# A nanobody against a bacterial bAvd-like protein

Our starting design was a nanobody that sat against a helical face of its target, a bacterial bAvd-like domain-containing protein.

The target: MSTNTTNPQAAIHHKCRELILLLNVNLNHFPRHEKYGLCQEIRQAVYDVLAGIVECQKRYHNKTSLSKLDVRHEQLRTFVNLAFELGYFEFEHHKRARSAAESLRRYTAVSVLINELGAMIGGWIRSLRASPQAE

The starting binder: EVQLQASGGGLVQAGGSLRLSCAASRSVVSRAINGWYRQAPGKQRELVASINPFGVTAYPDSVKGRFAISRDNAENTVYLQMNSLKPEDTAVYYCNTDLTPTLQFWGQGTQVTVSS

This is the structural model for those sequences.
């Protein structure tokens, strides 16, 4: 019997939506030469994570789907980290010191959401191990 | 309310080293972007080091390789190791804890003076 408070399925979906909105804001400022490169990879990865959450919610036996979702989430993290390493979070400010601080702020805000989502996915996976109904 | 206490400033000869500390009154260092800024007379406050919750750091070119930010999450304290100090590093140094885009806290500052 579920409590009458938070729906965990709604919470993970909401977190993913929050991440998508913040990522799109930042991706709009990445260099144009990445429009069909890393920007496209990141957008596709985060949309694949959202689709994977829906799939995991709808499948009766979702152990494999959760494992795939976990991989997709890690791929997203990897691409976002690469974007930071390439300097893409440091957009058009002529004060170099301020640009470095803003770059770290933007990347950190995205990374916090990625990590919170990862914790939710990990918790979901652990709940399957604690309830071995997937045997 | 988070209070930040900066310490460790002083007078040092050029080429010397100094270590600044910033102790937070609450357990926030692990979740925040923590930074050190400096302001010399007649100049704007500028970032000299920052570190995010994942340990990723950022530095302007003027101090890169000479300054190192670190943190101790258990002690809720942020450090700035300053090496190879130059007279142009003379400034008041402020620590900053940035919890959200709209919620930041600042320390009172500590004077660093580098003599030739």
């Amino acid at each position: 019997m579920s409590t009458n408070t938070t729906n965990p399925q709604a919470a993970i979906h909401h977190k993913c939506r929050e991440l998508i909105l913040l990522l799109n804001v930042n991706l709009n400022h990445f260099p144009r030469h990445e429009k069909y490169g890393l920007c496209q990879e990141i957008r596709q990865a985060v949309y694949d994570v959202l689709a994977g959450i829906v799939e995991c919610q709808k499948r009766y036996h979702n152990k494999t789907s959760l494992s795939k979702l976990d991989v997709r989430h890690e791929q997203l993290r990897t691409f976002v980290n690469l974007a930071f390493e390439l300097g893409y979070f440091e957009f058009e400010h002529h004060k170099r010191a301020r640009s470095a601080a803003e770059s770290l702020r933007r990347y950190t805000a995205v990374s916090v959401l990625i990590n919170e989502l990862g914790a939710m996915i990990g918790g979901w996976i652990r709940s399957l191990r604690a309830s071995p109904q997937a045997e | 309310e988070v209070q930040l206490q900066a310490s460790g400033g002083g007078l040092v000869q050029a080429g010397g080293s100094l270590r600044l500390s910033c102790a937070a009154s609450r357990s926030v260092v692990s979740r925040a972007i923590n930074g050190w800024y400096r302001q010399a007379p007649g100049k704007q406050r500028e970032l000299v080091a920052s570190i995010n919750p994942f340990g990723v750091t950022a530095y302007p070119d003027s101090v890169k390789g000479r300054f190192a930010i670190s943190r101790d999450n258990a002690e809720n304290t942020v450090y700035l190791q300053m090496n190879s100090l130059k007279p142009e590093d003379t400034a008041v140094y402020y620590c900053n804890t940035d919890l959200t885009p709209t919620l930041q806290f600042w320390g009172q500052g500590t004077q660093v003076t580098v003599s030739s």

Numbering runs sequentially along each chain, without an antibody scheme. Everything I say about structures and binding comes from computation, not measurement.

CDR2 supplied most of the contacts. The binder's N52, V56 and A58 gathered around target L104, with N52 also hydrogen-bonding to target T108, while its F54 lay across target S111, V112 and N115. Elsewhere on the binder, I33 in CDR1 met target L104, R105 and T108, framework L47 rested on target A101, and D98 in CDR3 formed a salt bridge with target R105.

## 1. P101Y+Q104E

We began in CDR3, where binder P101 had no steady contact and binder Q104 only grazed target R105. Predicted affinity decreased relative to the start. No reliable pose emerged, and such sparse original contacts do not explain the loss.

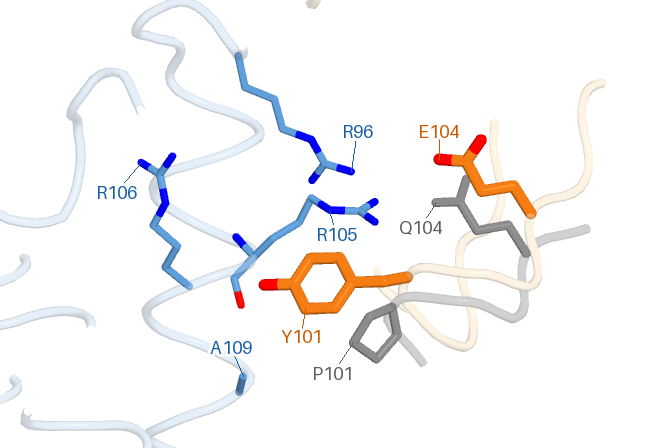
P101Y+Q104E near target R96, R105, R106 and A109, with old side chains gray, new ones orange and target residues blue. These views use one predicted model apiece and draw its polar contacts as dashes; the text follows the consensus of the predictions, so the two can differ.

## 2. N52R+F54A+A58G

These replacements changed three CDR2 contacts: N52 with target L104 and T108, F54 with target S111, V112 and N115, and A58 with target L104. The predicted interaction suffered, and the binder could not be placed with confidence. Removing two packing side chains while lengthening the hydrogen-bonding one offers several possible causes.

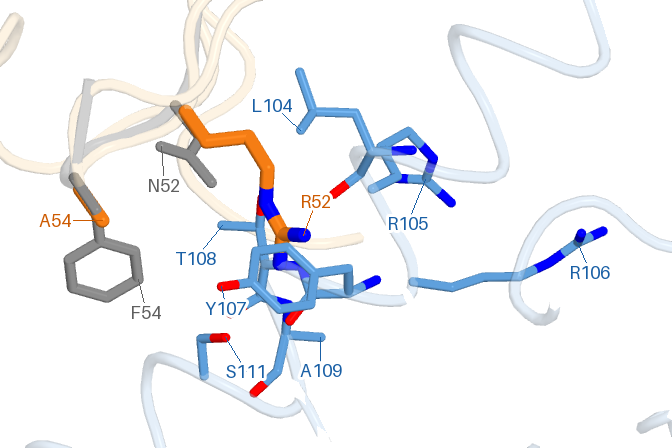
N52R+F54A overlaid on the earlier pose, near target L104, T108 and S111.

## 3. I51P

Binder I51, in CDR2, only brushed target L104. The proline variant was predicted to be the weaker binder. Its pose was uncertain, perhaps because proline distorted the backbone leading into N52.

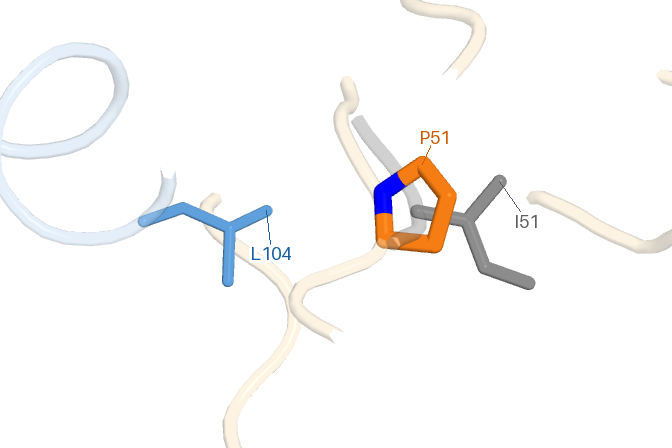
I51P overlaid on the earlier pose, beside target L104.

## 4. N52H

Here only N52 changed, the binder's hydrogen-bond partner for target T108. The model indicated impaired binding, with no dependable pose. Histidine can form hydrogen bonds too, but its ring probably fitted this spot less well than a small amide.

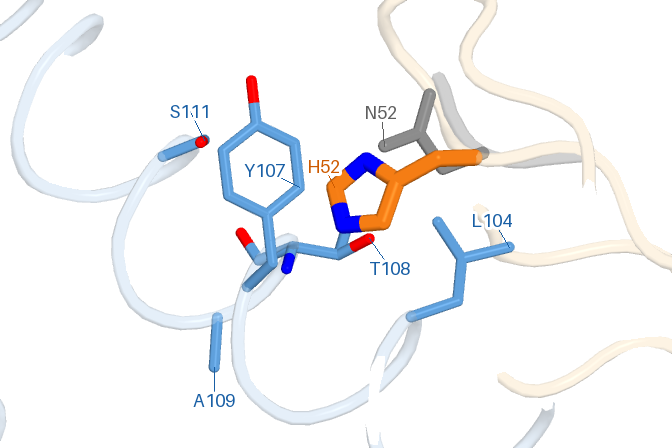
N52H overlaid on the earlier pose, near target L104, Y107 and T108.

## 5. F54Y+D98E

This design added a hydroxyl to the binder ring lying on target S111, V112 and N115, and lengthened the acid paired with target R105. The computed effect was strongly beneficial, and it became the working design. Y54 kept the same partners, while E98 retained the salt bridge and also packed against R105. The extra reach may have helped, though neither replacement was tested alone.

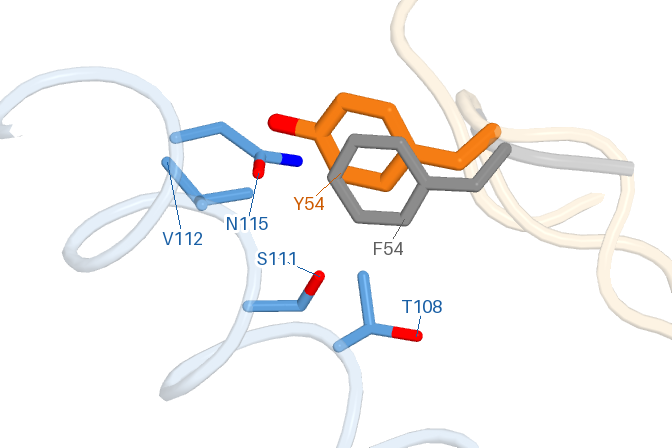
F54Y beside target T108, S111, V112 and N115.

## 6. S50K+E98M

Binder S50, in CDR2, lightly touched target L104, and E98 held the salt bridge. After both replacements, the binder was predicted to hold on far more loosely than the working design, and its position was unresolved. Methionine cannot form that bridge, and lysine may have added crowding and unwelcome positive charge.

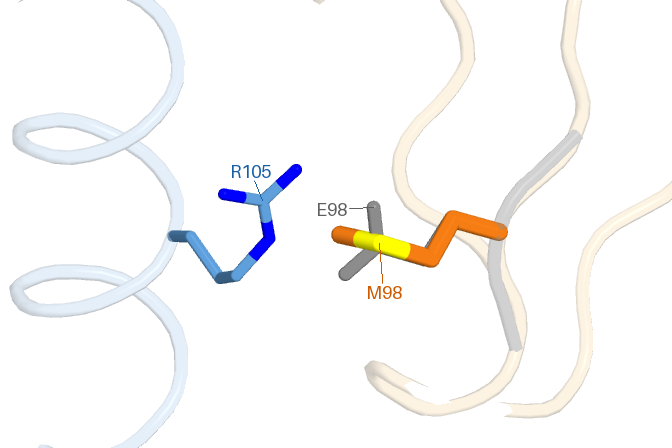
E98M overlaid on the earlier pose, beside target R105.

## 7. P53V+Y54F+Y59H

In CDR2, P53 grazed target T108, Y54 covered target S111, V112 and N115, and Y59 grazed target A100. Predicted affinity decreased relative to the working design. Yet the contacts hardly changed, apart from V53 also brushing target V112. The missing hydroxyl at position 54 is one suspect, but the contacts cannot settle it.

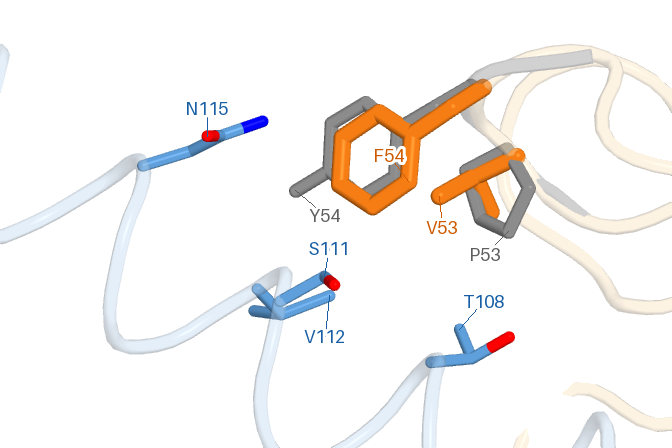
Y54F+P53V near target T108, S111, V112 and N115.

## 8. I33F

In the working design, binder I33 packed against target R105 and T108. With phenylalanine there, the predicted interaction benefited, and we carried the replacement forward. F33 reached target L104 as well, and the pose shifted. Binder Y54 gained a hydrogen bond to target S111 while giving up packing on V112 and N115, and binder L47 traded target A100 for E102. The larger hydrophobic side chain probably filled the space better and reseated the binder.

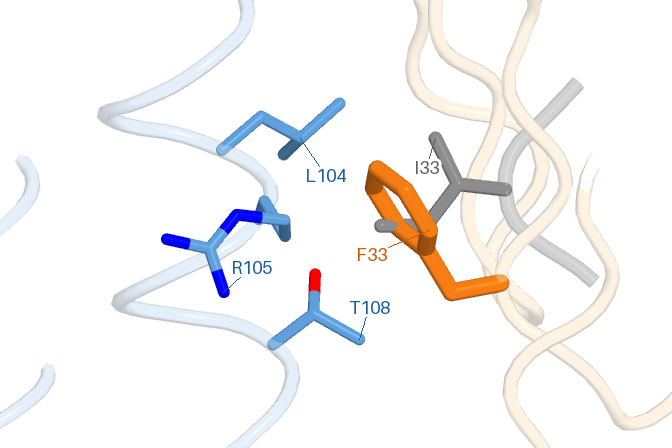
I33F beside target L104, R105 and T108.

## 9. F33W

Next, the binder's ring against target L104, R105 and T108 became tryptophan. This variant was predicted to be much the weaker binder, with no convincing pose. A space that suited one ring was probably too small for two fused ones.

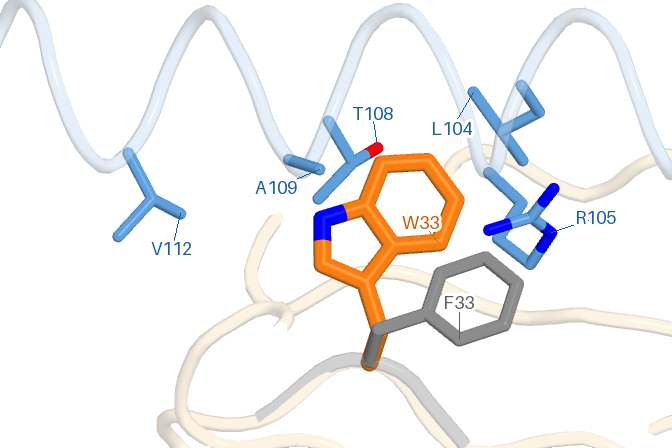
F33W overlaid on the earlier pose, near target L104, R105 and T108.

## 10. P53R+Y54W

Binder P53 now packed on target T108, and Y54 hydrogen-bonded to target S111 and N115. The model indicated severely impaired binding and gave no trustworthy placement. Tryptophan lacks tyrosine's hydroxyl, and arginine adds bulk and charge where proline had restrained the loop, so either could have been responsible.

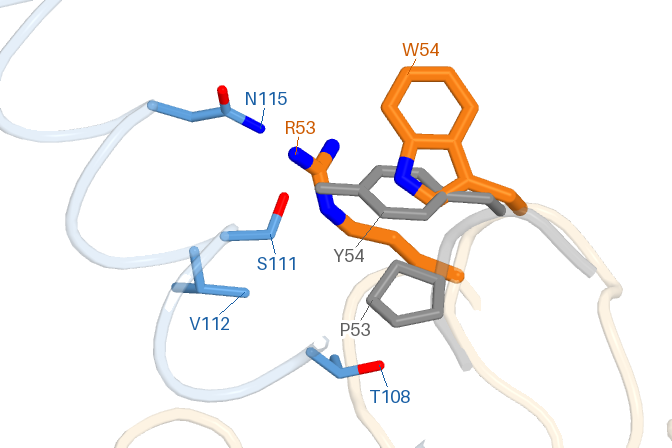
Y54W+P53R overlaid on the earlier pose, near target T108, S111 and N115.

## 11. F33Y+P53G

Both original binder residues leaned on target T108, with F33 also meeting target L104 and R105. The computed effect was strongly detrimental, and the pose was left in doubt. A hydroxyl may have been hard to accommodate at position 33, or glycine may have loosened CDR2.

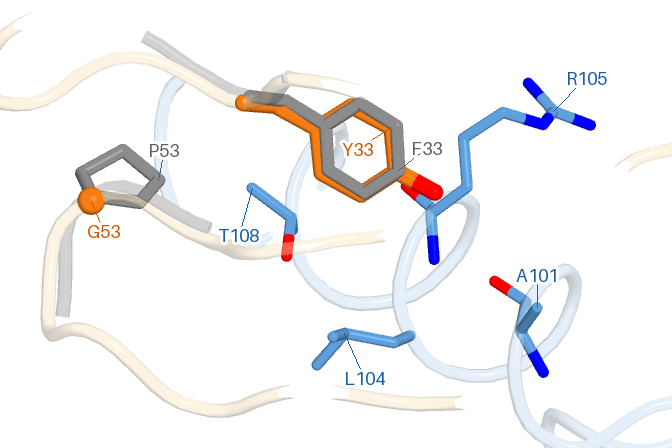
F33Y+P53G overlaid on the earlier pose, near target L104, R105 and T108.

## 12. S50G+V56I+P101I

Binder S50 skimmed target A101 and L104, V56 packed on that same leucine, and binder P101 skimmed target L22 and A109. After these replacements, the binder was predicted to hold on far more tightly, and this became the working design. G50 now brushed only L104, while I56 and I101 kept their predecessors' partners, so the contacts explain little. Possibly glycine made room while the isoleucines added hydrophobic surface.

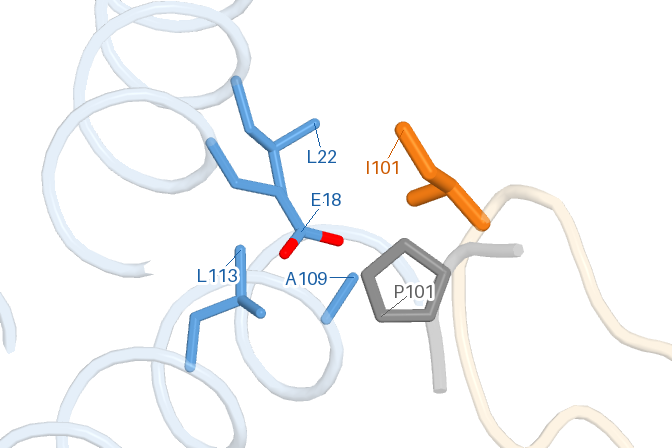
P101I near target E18, L22, A109 and L113.

## 13. G50N+I101N

Asparagine replaced two lightly touching binder residues, G50 by target L104 and I101 by target L22 and A109. Predicted affinity decreased sharply, and no pose was credible. Both replacements would put polar amides beside hydrophobic target residues, a plausible mismatch.

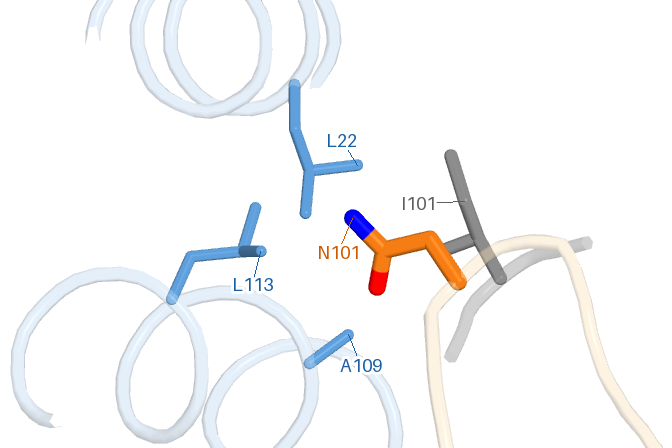
I101N overlaid on the earlier pose, near target L22, A109 and L113.

## 14. N52Y

Binder N52 still packed on target L104 and T108 and hydrogen-bonded to the threonine. With tyrosine there, the predicted interaction suffered badly, and the binder found no clear seat. As with histidine, a ring was probably too bulky to preserve that short-range bond.

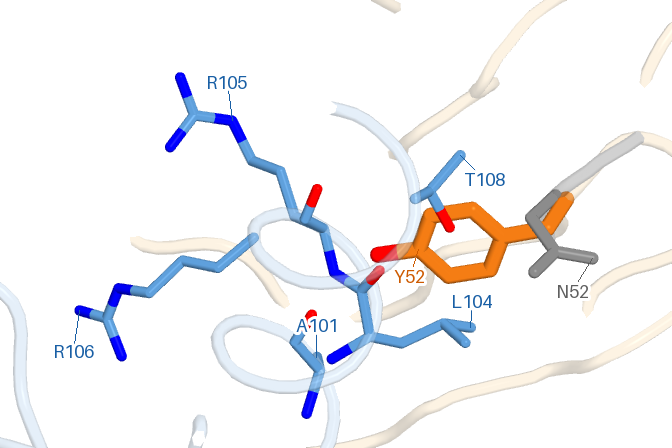
N52Y overlaid on the earlier pose, near target L104, R105 and T108.

## 15. N52Y+Y54V+I56Y

This design altered the binder's hydrogen bonds from N52 to target T108 and from Y54 to target S111 and N115, along with I56's packing on target L104. It was predicted to be a far weaker binder, and its pose was unreliable. N52Y had been damaging alone, so we learned little about its companions.

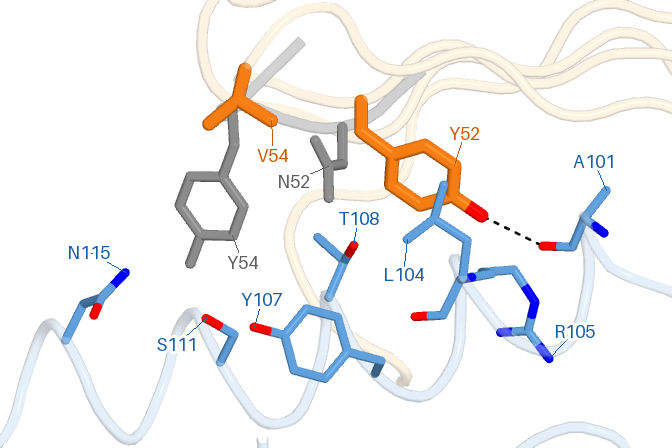
N52Y+Y54V near target L104, T108, S111 and N115.

## 16. G50T+Y59H+L99F

Binder G50 grazed target L104, Y59 grazed target A100 and A101, and L99, in CDR3, had no lasting contact. The model indicated greatly impaired binding, without a settled pose. Crowding at position 50 would fit the lysine and asparagine designs, but none of them isolated that position.

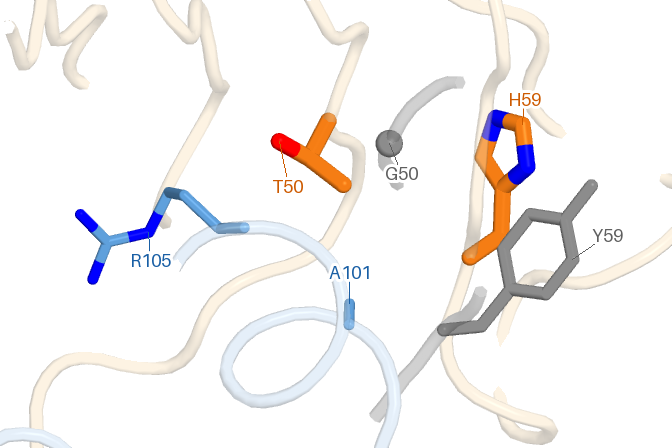
G50T+Y59H near target A101 and R105.

## 17. N52D+E98H

These replacements changed the binder's polar links to target T108 and R105, respectively. The computed effect was strongly detrimental. D52 still packed on target L104 and T108 but lost the hydrogen bond, H98 made no steady contact, and binder Y54 let go of target S111. Aspartate matches asparagine's size but lacks its donor group, and histidine offers no negative charge, so the lost polar links probably mattered.

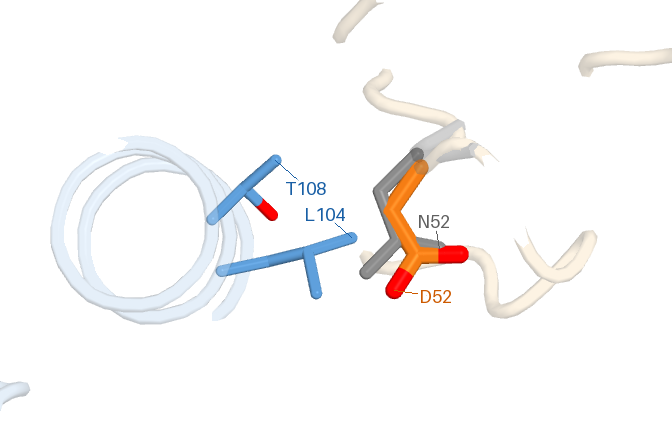
N52D beside target L104 and T108.

## What this target wants

The best design overall was design 12, carrying I33F+S50G+F54Y+V56I+D98E+P101I. It had a confidently modelled interface and was predicted to bind far better than the start.

Its sequence: EVQLQASGGGLVQAGGSLRLSCAASRSVVSRAFNGWYRQAPGKQRELVAGINPYGITAYPDSVKGRFAISRDNAENTVYLQMNSLKPEDTAVYYCNTELTITLQFWGQGTQVTVSS

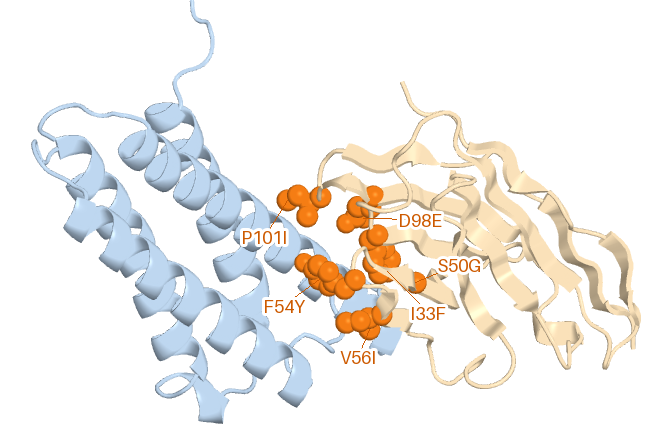
The final complex, with the target pale blue, the binder pale orange and side chains that differ from the start as orange spheres.

The predictions favor hydrophobic packing around target L104, supplied by binder F33, I56 and A58, with framework L47 alongside on target A101, E102 and R105. At binder position 33, phenylalanine beat both isoleucine and tryptophan.

They also favor three polar anchors on the binder: a small amide at 52 for target T108, tyrosine at 54 for target S111 and N115, and an acid at 98, glutamate in the best design, for target R105. Proline at 53, glycine at 50 and isoleucine at 101 accompanied these, although their separate contributions, like those of positions 54, 56, 58 and 98, were never isolated.

The clearest things to avoid, by these predictions, are a ring at binder position 52, tryptophan at 33 and proline at 51. More tentatively, they argue against enlarging position 50 or giving up the negative charge at 98.